User: What surface does this minibinder cover on its target, a DUF1905 domain-containing protein from Robiginitalea?

Target: MIRSPEFETTLQDTHALALPDAVVRPFVEKDMRRVVVCARFEGKSVRYHAALQKRHGAFYIMFNRKNQKSLGVFPNDYFTVRLEEDQTEFGVDLPPELEEVFRQDTDALEMFRQLTPGACRSVIYWVRGVASPQRRIERSLTVSRRLHQGAKTASDLVKGKPD

Starting binder: SDLSDEDMKELMKAFKKVISSSSSSSSSSSDSSDDEIFKAFRYLFRLFFEKNDNEEDIRLFIKLFVQARRALR

Computed backbone of the complex, before any changes:
């Protein structure tokens, strides 16, 4: 498993973090498109998955307002970051509810694997987008049902009301 | 999380009873069937699992729901 050294950084453009080339190089050399981001600030920490993005020869990752709020950082705050290899099948952690649905319904899991990687992540984020375990269960069961009904896109899987 | 086979049979019987009562009063479409299963799920979930942040309770519930969905096909 690859881990970068810790490095200090700050927000760029209100929602991004620039990555030093030396930090990113081992990940790029292994053709990794996604990483785990571990950030720490004043006794708080966040851990999330992000795509390595490139602009004008420099690498960056997104750092959204939800994670900024969780870490307690504002513009001009400096905080510690480390990158780790992403070992997840879909580039994000499955919620426990969706993971269990796929454990119990392996046909649905196989259908889900046939979606594009971006579609898989969109569905996973939709399930994670509610705070209540009951709501996450409902969304997870809806995903499996719609897969069996032949849904092939994230839009078809997440449209309308959950069951 | 230590439900016996007998406890699972009792829970499945309760699911079937709730679903049978509902289907006698509504249409028989497959989408209606799933809605009645979700209604039964919410009722039984609240009776047996007051807090749903326990991973073991969540796994048990999902296992029972998927089994009930299969049994109604």
């Amino acid at each position: 498993m690859i881990r970068s050294p810790e490095f200090e950084t700050t927000l760029q453009d209100t929602h991004a973090l620039a990555l030093p080339d030396a930090v990113v190089r081992p990940f790029v050399e292994k053709d990794m498109r996604r990483v785990v981001v571990c950030a720490r600030f004043e006794g708080k920490s966040v851990r999330y998955h992000a795509a390595l993005q490139k602009r004008h020869g420099a690498f960056y990752i997104m750092f959204n307002r939800k994670n900024q709020k969780s870490l307690g950082v504002f513009p001009n705050d400096y905080f510690t970051v480390r990158l780790e290899e992403d070992q997840t099948e879909f580039g994000v952690d499955l919620p426990p509810e969706l993971e269990e649905v796929f454990r119990q319904d392996t046909d649905a899991l196989e259908m889900f694997r046939q979606l594009t990687p971006g579609a898989c992540r969109s569905v996973i984020y939709w399930v994670r987008g509610v705070a209540s375990p009951q709501r996450r269960i409902e969304r997870s069961l809806t995903v499996s049902r719609r897969l069996h009904q032949g849904a092939k896109t994230a839009s078809d899987l997440v449209k309308g009301k959950p069951d | 999380s230590d439900l016996s086979d007998e406890d699972m049979k009792e829970l499945m019987k309760a699911f079937k009873k709730v679903i049978s009562s509902s289907s006698s009063s509504s249409s028989s479409s497959s989408d209606s069937s799933d809605d009645e299963i979700f209604k039964a799920f919410r009722y039984l979930f609240r009776l047996f699992f007051e807090k749903n942040d326990n991973e073991e309770d969540i796994r048990l519930f999902i296992k029972l729901f998927v089994q009930a969905r299969r049994a109604l096909r």

Reply: It covers two largely helical stretches, Glu97 to Gln104 and Gln134 to Arg145, where acidic and polar residues surround hydrophobic Val101, Ile137 and Leu141. The binder faces them with its second and third helices. Structures and outcomes alike come from a prediction model, without lab measurement.

User: What does D53P do, in the loop between those binder helices?

Reply: Predicted binding is improved. Asp53 only grazes the target's Pro133, and proline makes no lasting contact, but binder Phe49 now settles against Pro133, Gln134 and Ile137. A stiffer loop may help position it. This mutant becomes the working design.

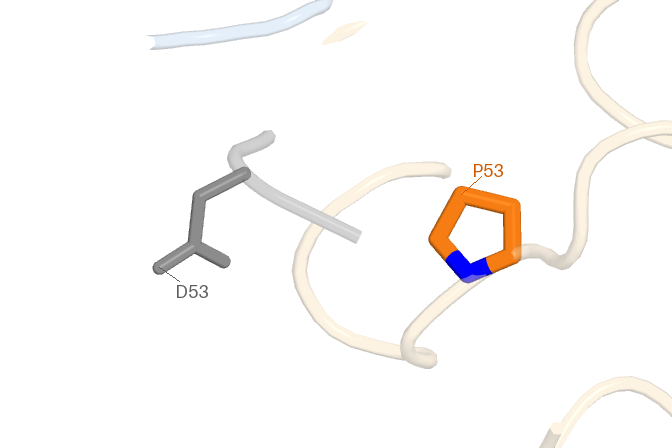
D53P, with the old binder overlaid on the new pose, the old side chain gray, the new orange, and no target residue (otherwise blue) near enough to draw. Only one of the repeated predictions is pictured each time, with dashes for its possible hydrogen bonds; only those that persist from model to model count as bonds in the text.

User: And I62G/R73E?

Reply: The mutant is far less likely to bind, and the model cannot place it reliably. In the working design, Ile62 rests on the target's Glu97, Glu100, Val101 and Ile137, while Arg73 hydrogen-bonds to His148. Glycine removes a central side chain and glutamate reverses a charge; either could be responsible.

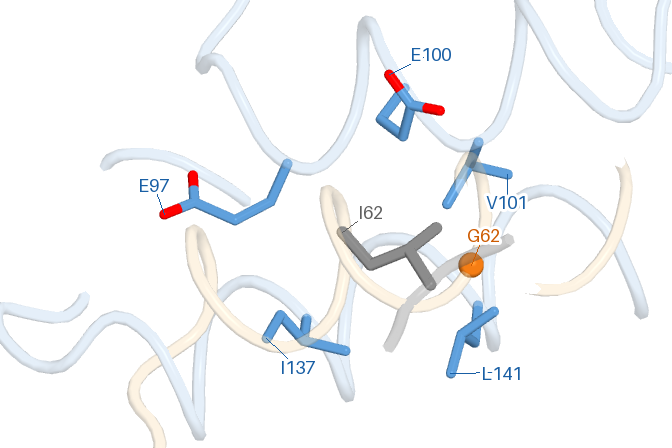
I62G, overlaid on the earlier pose, with target Glu97, Glu100, Val101, Ile137 and Leu141.

User: What about F49L/F65I, one in each interface helix?

Reply: Predicted binding is reduced. Leu49 keeps the target's Gln134 but loses Pro133 and Ile137, whereas Ile65 still meets Leu141. That points to the lost aromatic ring at 49, though neither mutation is isolated.

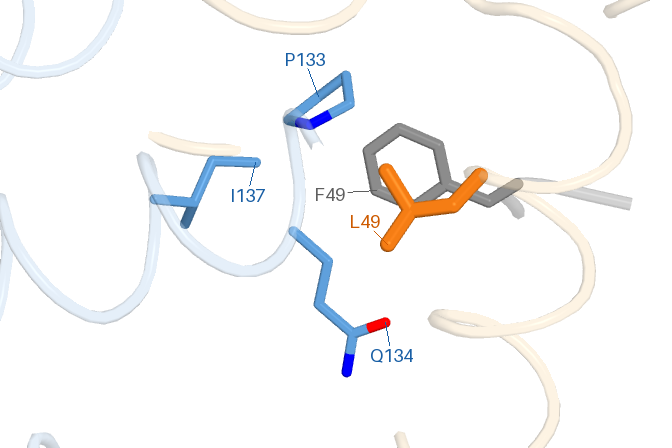
F49L beside target Pro133, Gln134 and Ile137.

User: How does F38W/I62T fare?

Reply: Predicted binding falls sharply, with no dependable pose. Tryptophan adds bulk where Phe38 lies against the target's Glu138 and Asp163. Threonine puts a hydroxyl where Ile62 covers Val101 and Ile137. Either crowding or lost hydrophobic contact might explain it.

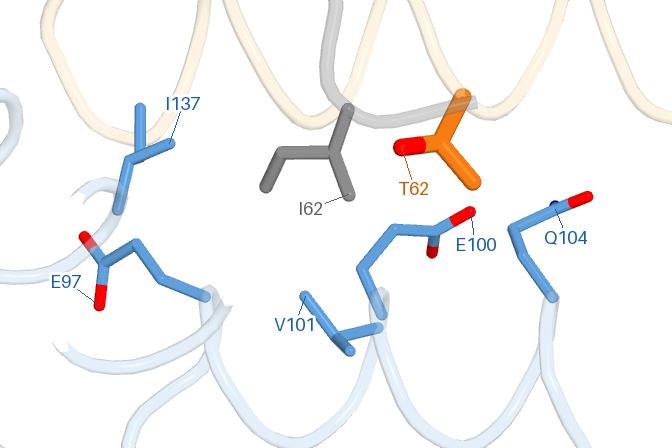
I62T, overlaid on the earlier pose, with target Glu97, Glu100, Val101, Gln104 and Ile137.

User: And D31S/F45L, both in the second helix?

Reply: This mutant is more likely to bind, by the model, and is carried forward. Ser31 gives up a hydrogen bond to the target's Gln149. Leu45 keeps phenylalanine's contacts with Gln134 and Ile137 and adds Glu138, while binder Gln67 gains a hydrogen bond to Gln104. Leucine may fit better, but the credit belongs to the pair.

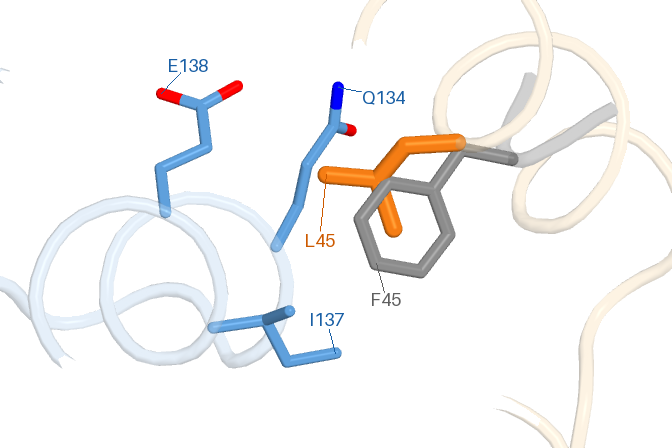
F45L beside target Gln134, Ile137 and Glu138.

User: What happens with L45T?

Reply: Predicted binding is reduced. Threonine touches only the target's Gln134, losing Ile137 and Glu138. It seems too short and polar to cover Ile137 as leucine and phenylalanine do, so Leu45 stays.

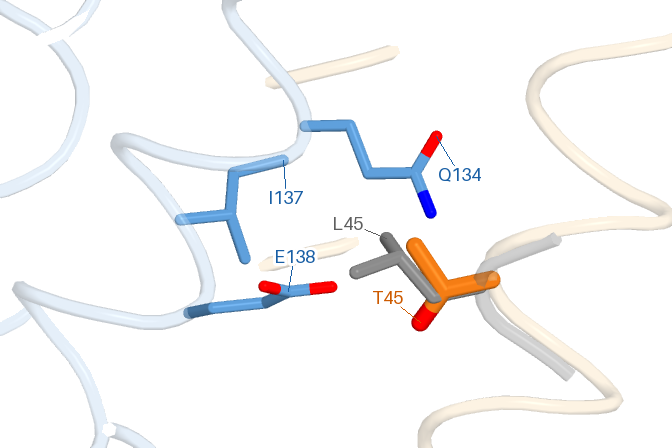
L45T beside target Gln134, Ile137 and Glu138.

User: What about D34M/R42Q, on the same helix?

Reply: Predicted binding improves, making this the working design. Position 34 only brushes the target's Arg145, before and after. Arg42 had only marginal contact with Glu138 and Pro162, whereas Gln42 lies against Glu138 and hydrogen-bonds to it. That well-placed amide is a plausible cause, though Met34 may contribute.

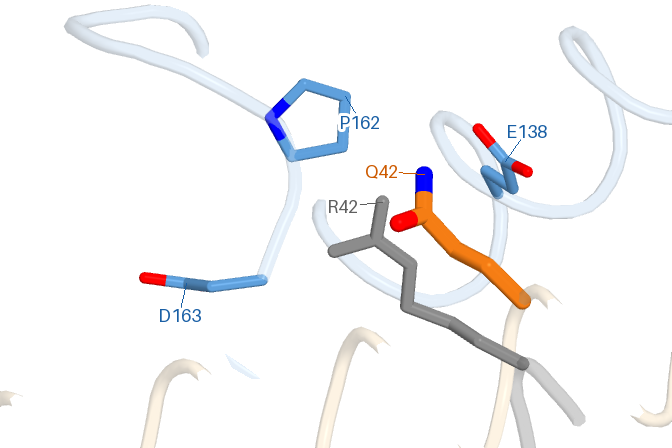
R42Q beside target Glu138, Pro162 and Asp163.

User: And V66L, in the third helix?

Reply: The model makes it less likely to bind. Leucine keeps valine's contacts with the target's Val101 and Gln104 and adds Leu141. However, binder Phe61 leaves Ile137 and Gln67 loses its hydrogen bond to Gln104, suggesting that the extra bulk displaces its neighbours.

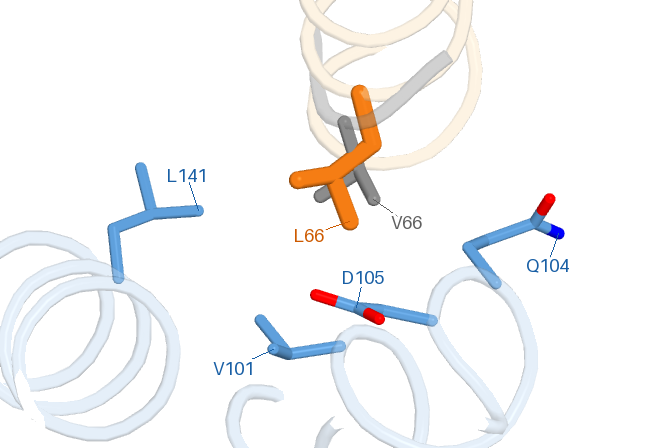
V66L beside target Val101, Gln104, Asp105 and Leu141.

User: How does E50R/N52P do, where the second helix ends?

Reply: Predicted binding is greatly reduced, and no reliable pose emerges. Neither original residue steadily touches the target, so contacts don't explain it. Proline here might distort the turn, or the charge reversal might unsettle the binder.

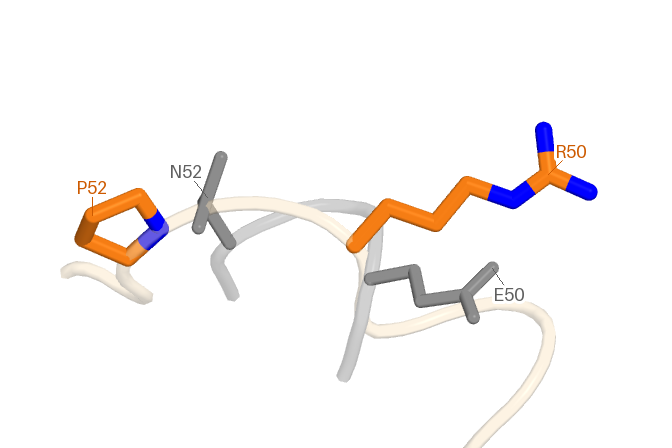
E50R/N52P, overlaid on the earlier pose, with no target residue close enough to draw.

User: And L11F, in the first helix?

Reply: Predicted binding is essentially unchanged. Neither side chain has a stable contact with the target, and the working design keeps leucine.

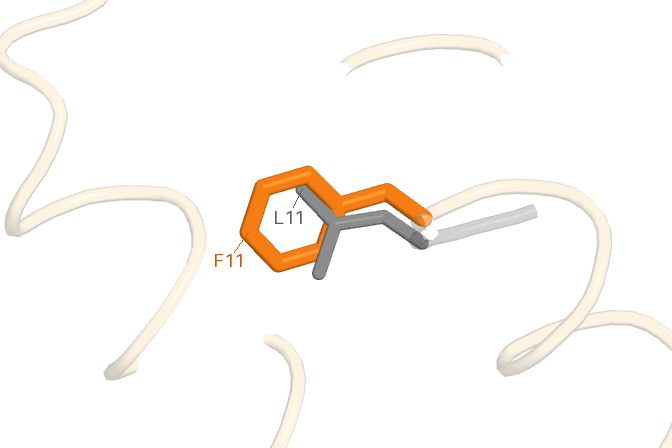
L11F, with no target residue close enough to draw.

User: What does R46Q/F49V do, in the second helix?

Reply: The mutant is much less likely to bind, by the model. Gln46 loses arginine's faint contact with the target's Gln134. Val49 keeps Gln134 but leaves Pro133 and Ile137, just as leucine did. This again suggests that the patch needs phenylalanine's broad ring, though Gln46 may share the blame.

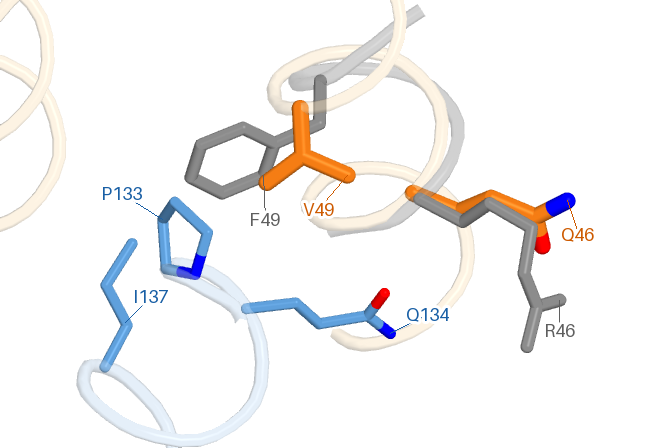
R46Q/F49V beside target Pro133, Gln134 and Ile137.

User: What about K9E/K63R?

Reply: The mutant is about as likely to bind, by the model, and is not adopted. Position 9 stays off the interface, and Arg63 lies against the target's Gln104 as lysine does, consistent with two long, basic side chains serving the same role.

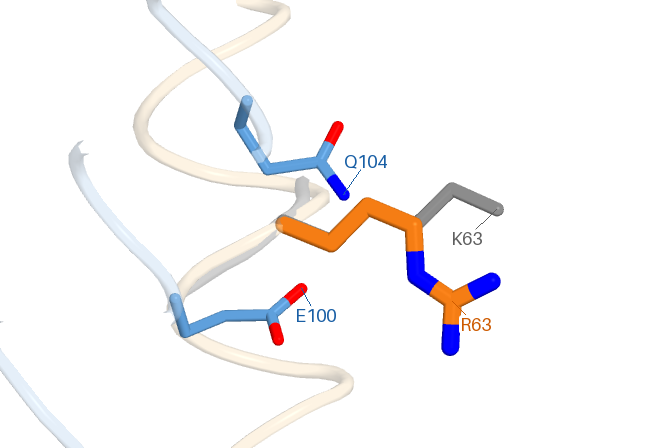
K63R beside target Glu100 and Gln104.

User: And K63R/R73N?

Reply: Predicted binding holds about level, and the working design stays. Arg63 keeps the target's Gln104 and adds a salt bridge to Glu100. At the binder's tip, Asn73 gives up arginine's salt bridge to Asp105 and hydrogen bond to His148. Those contacts may be dispensable, or the new bridge may compensate.

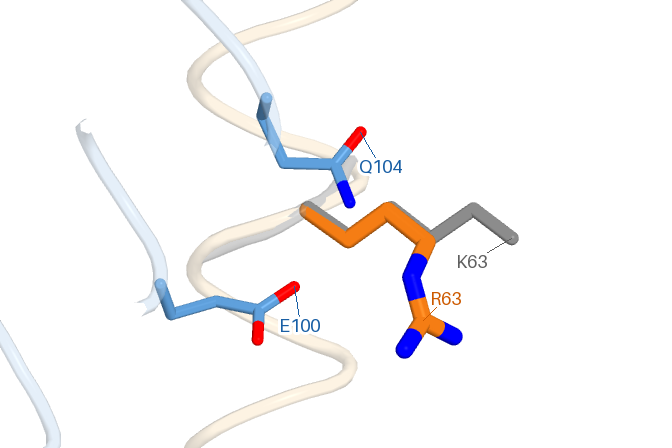
K63R, from the K63R/R73N mutant, beside target Glu100 and Gln104.

User: How does S4T/K39E fare?

Reply: Predicted binding is reduced. Neither position, in the opening loop or the second helix, holds on to the target before or after, so contacts offer no explanation. An added negative charge might be unwelcome facing this acidic surface.

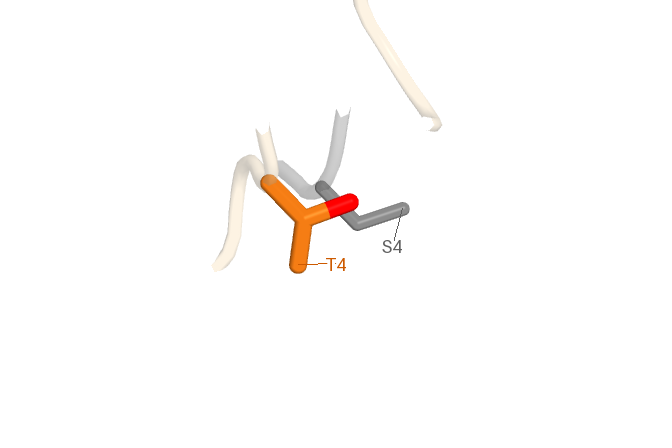
S4T, with no target residue close enough to draw.

User: What happens with F38M/R70N?

Reply: The model rates it less likely to bind. Met38 keeps the target's Asp163 but loses Glu138 and Pro162. Asn70, in the third helix, still hydrogen-bonds to the Gln104 backbone, but has no charge to pair with Asp105 and Asp107 as arginine does. Either loss could matter.

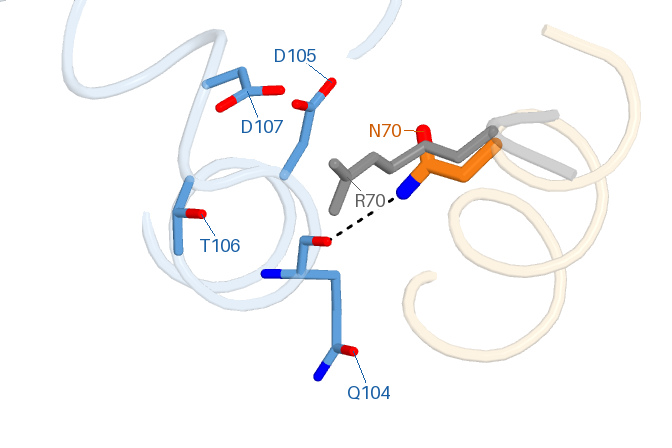
R70N beside target Gln104, Asp105, Thr106 and Asp107.

User: And K63L/R70K?

Reply: Predicted binding drops steeply. Leu63 still lies against the target's Gln104, but removes a positive charge near Glu100. Lys70 keeps the backbone hydrogen bond yet loses both aspartate salt bridges, and binder Phe61 and Val66 slip off Ile137 and Val101, respectively. Arginine's longer, forked tip may be what spans the aspartates, though the two mutations cannot be separated.

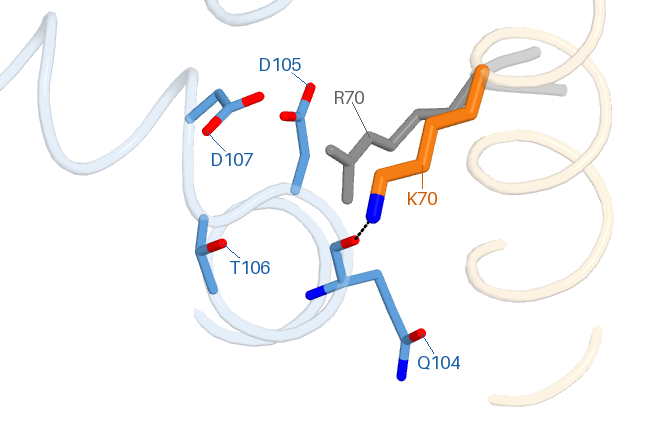
R70K beside target Gln104, Asp105, Thr106 and Asp107.

User: What about Q42N/R73E?

Reply: This mutant is far less likely to bind, by the model. Asn42, one carbon shorter than glutamine, hardly reaches the target's Glu138 and loses the hydrogen bond. Glu73 loses Asp105 and His148. Since neutral Asn73 was tolerated alongside Arg63, repulsion from Asp105 may matter more than those lost contacts, but the shorter amide could also be responsible.

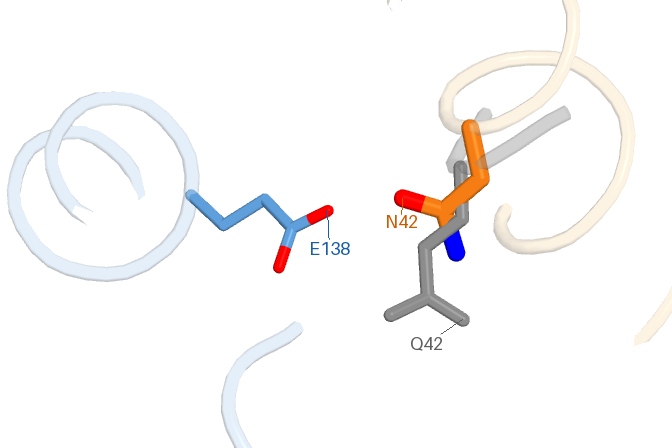
Q42N beside target Glu138.

User: Which design comes out best overall?

Reply: The one carrying D31S/D34M/R42Q/F45L/D53P. Its predicted binding is greatly improved over the start, and the model is confident about its interface.

Final binder: SDLSDEDMKELMKAFKKVISSSSSSSSSSSSSSMDEIFKAFQYLLRLFFEKNPNEEDIRLFIKLFVQARRALR

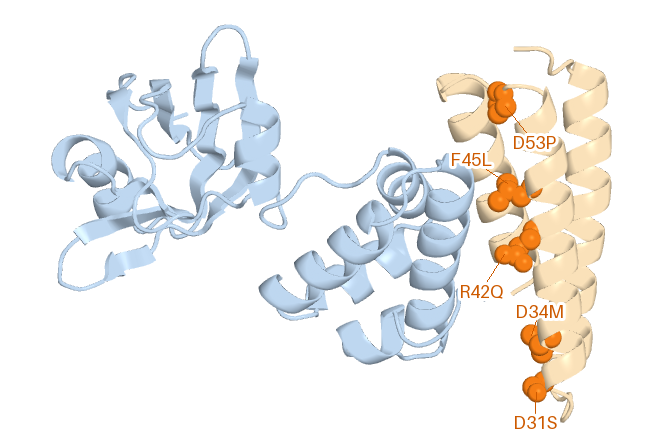
The final complex, with the target pale blue, the binder pale orange and the side chains that differ from the start as orange spheres.

User: So what does this target want from a binder?

Reply: The predictions favor a closely fitted hydrophobic centre. Binder Leu45, Phe49, Phe61 and Ile62 gather around the target's Ile137, Phe41 and Phe65 cover Leu141, and Ile62 and Val66 cover Val101. Size appears to matter: an aromatic ring at 49, leucine at 45, isoleucine at 62 and compact valine at 66, with phenylalanine at 38 against Glu138, Pro162 and Asp163.

Around that centre, they favor long polar side chains: Gln42 reaching Glu138, Arg70 bridging Asp105 and Asp107, and lysine or arginine at 63 against Gln104. Arg69, never varied, hydrogen-bonds to Ser144 and the Leu141 backbone. Proline suits the loop at 53.

They disfavor threonine at 45 and leucine at 66. On evidence from paired mutations only, they also argue against shrinking 42, 49 or 62, replacing Phe38 or Arg70, placing glutamate at 39 or 73, and combining arginine at 50 with proline at 52.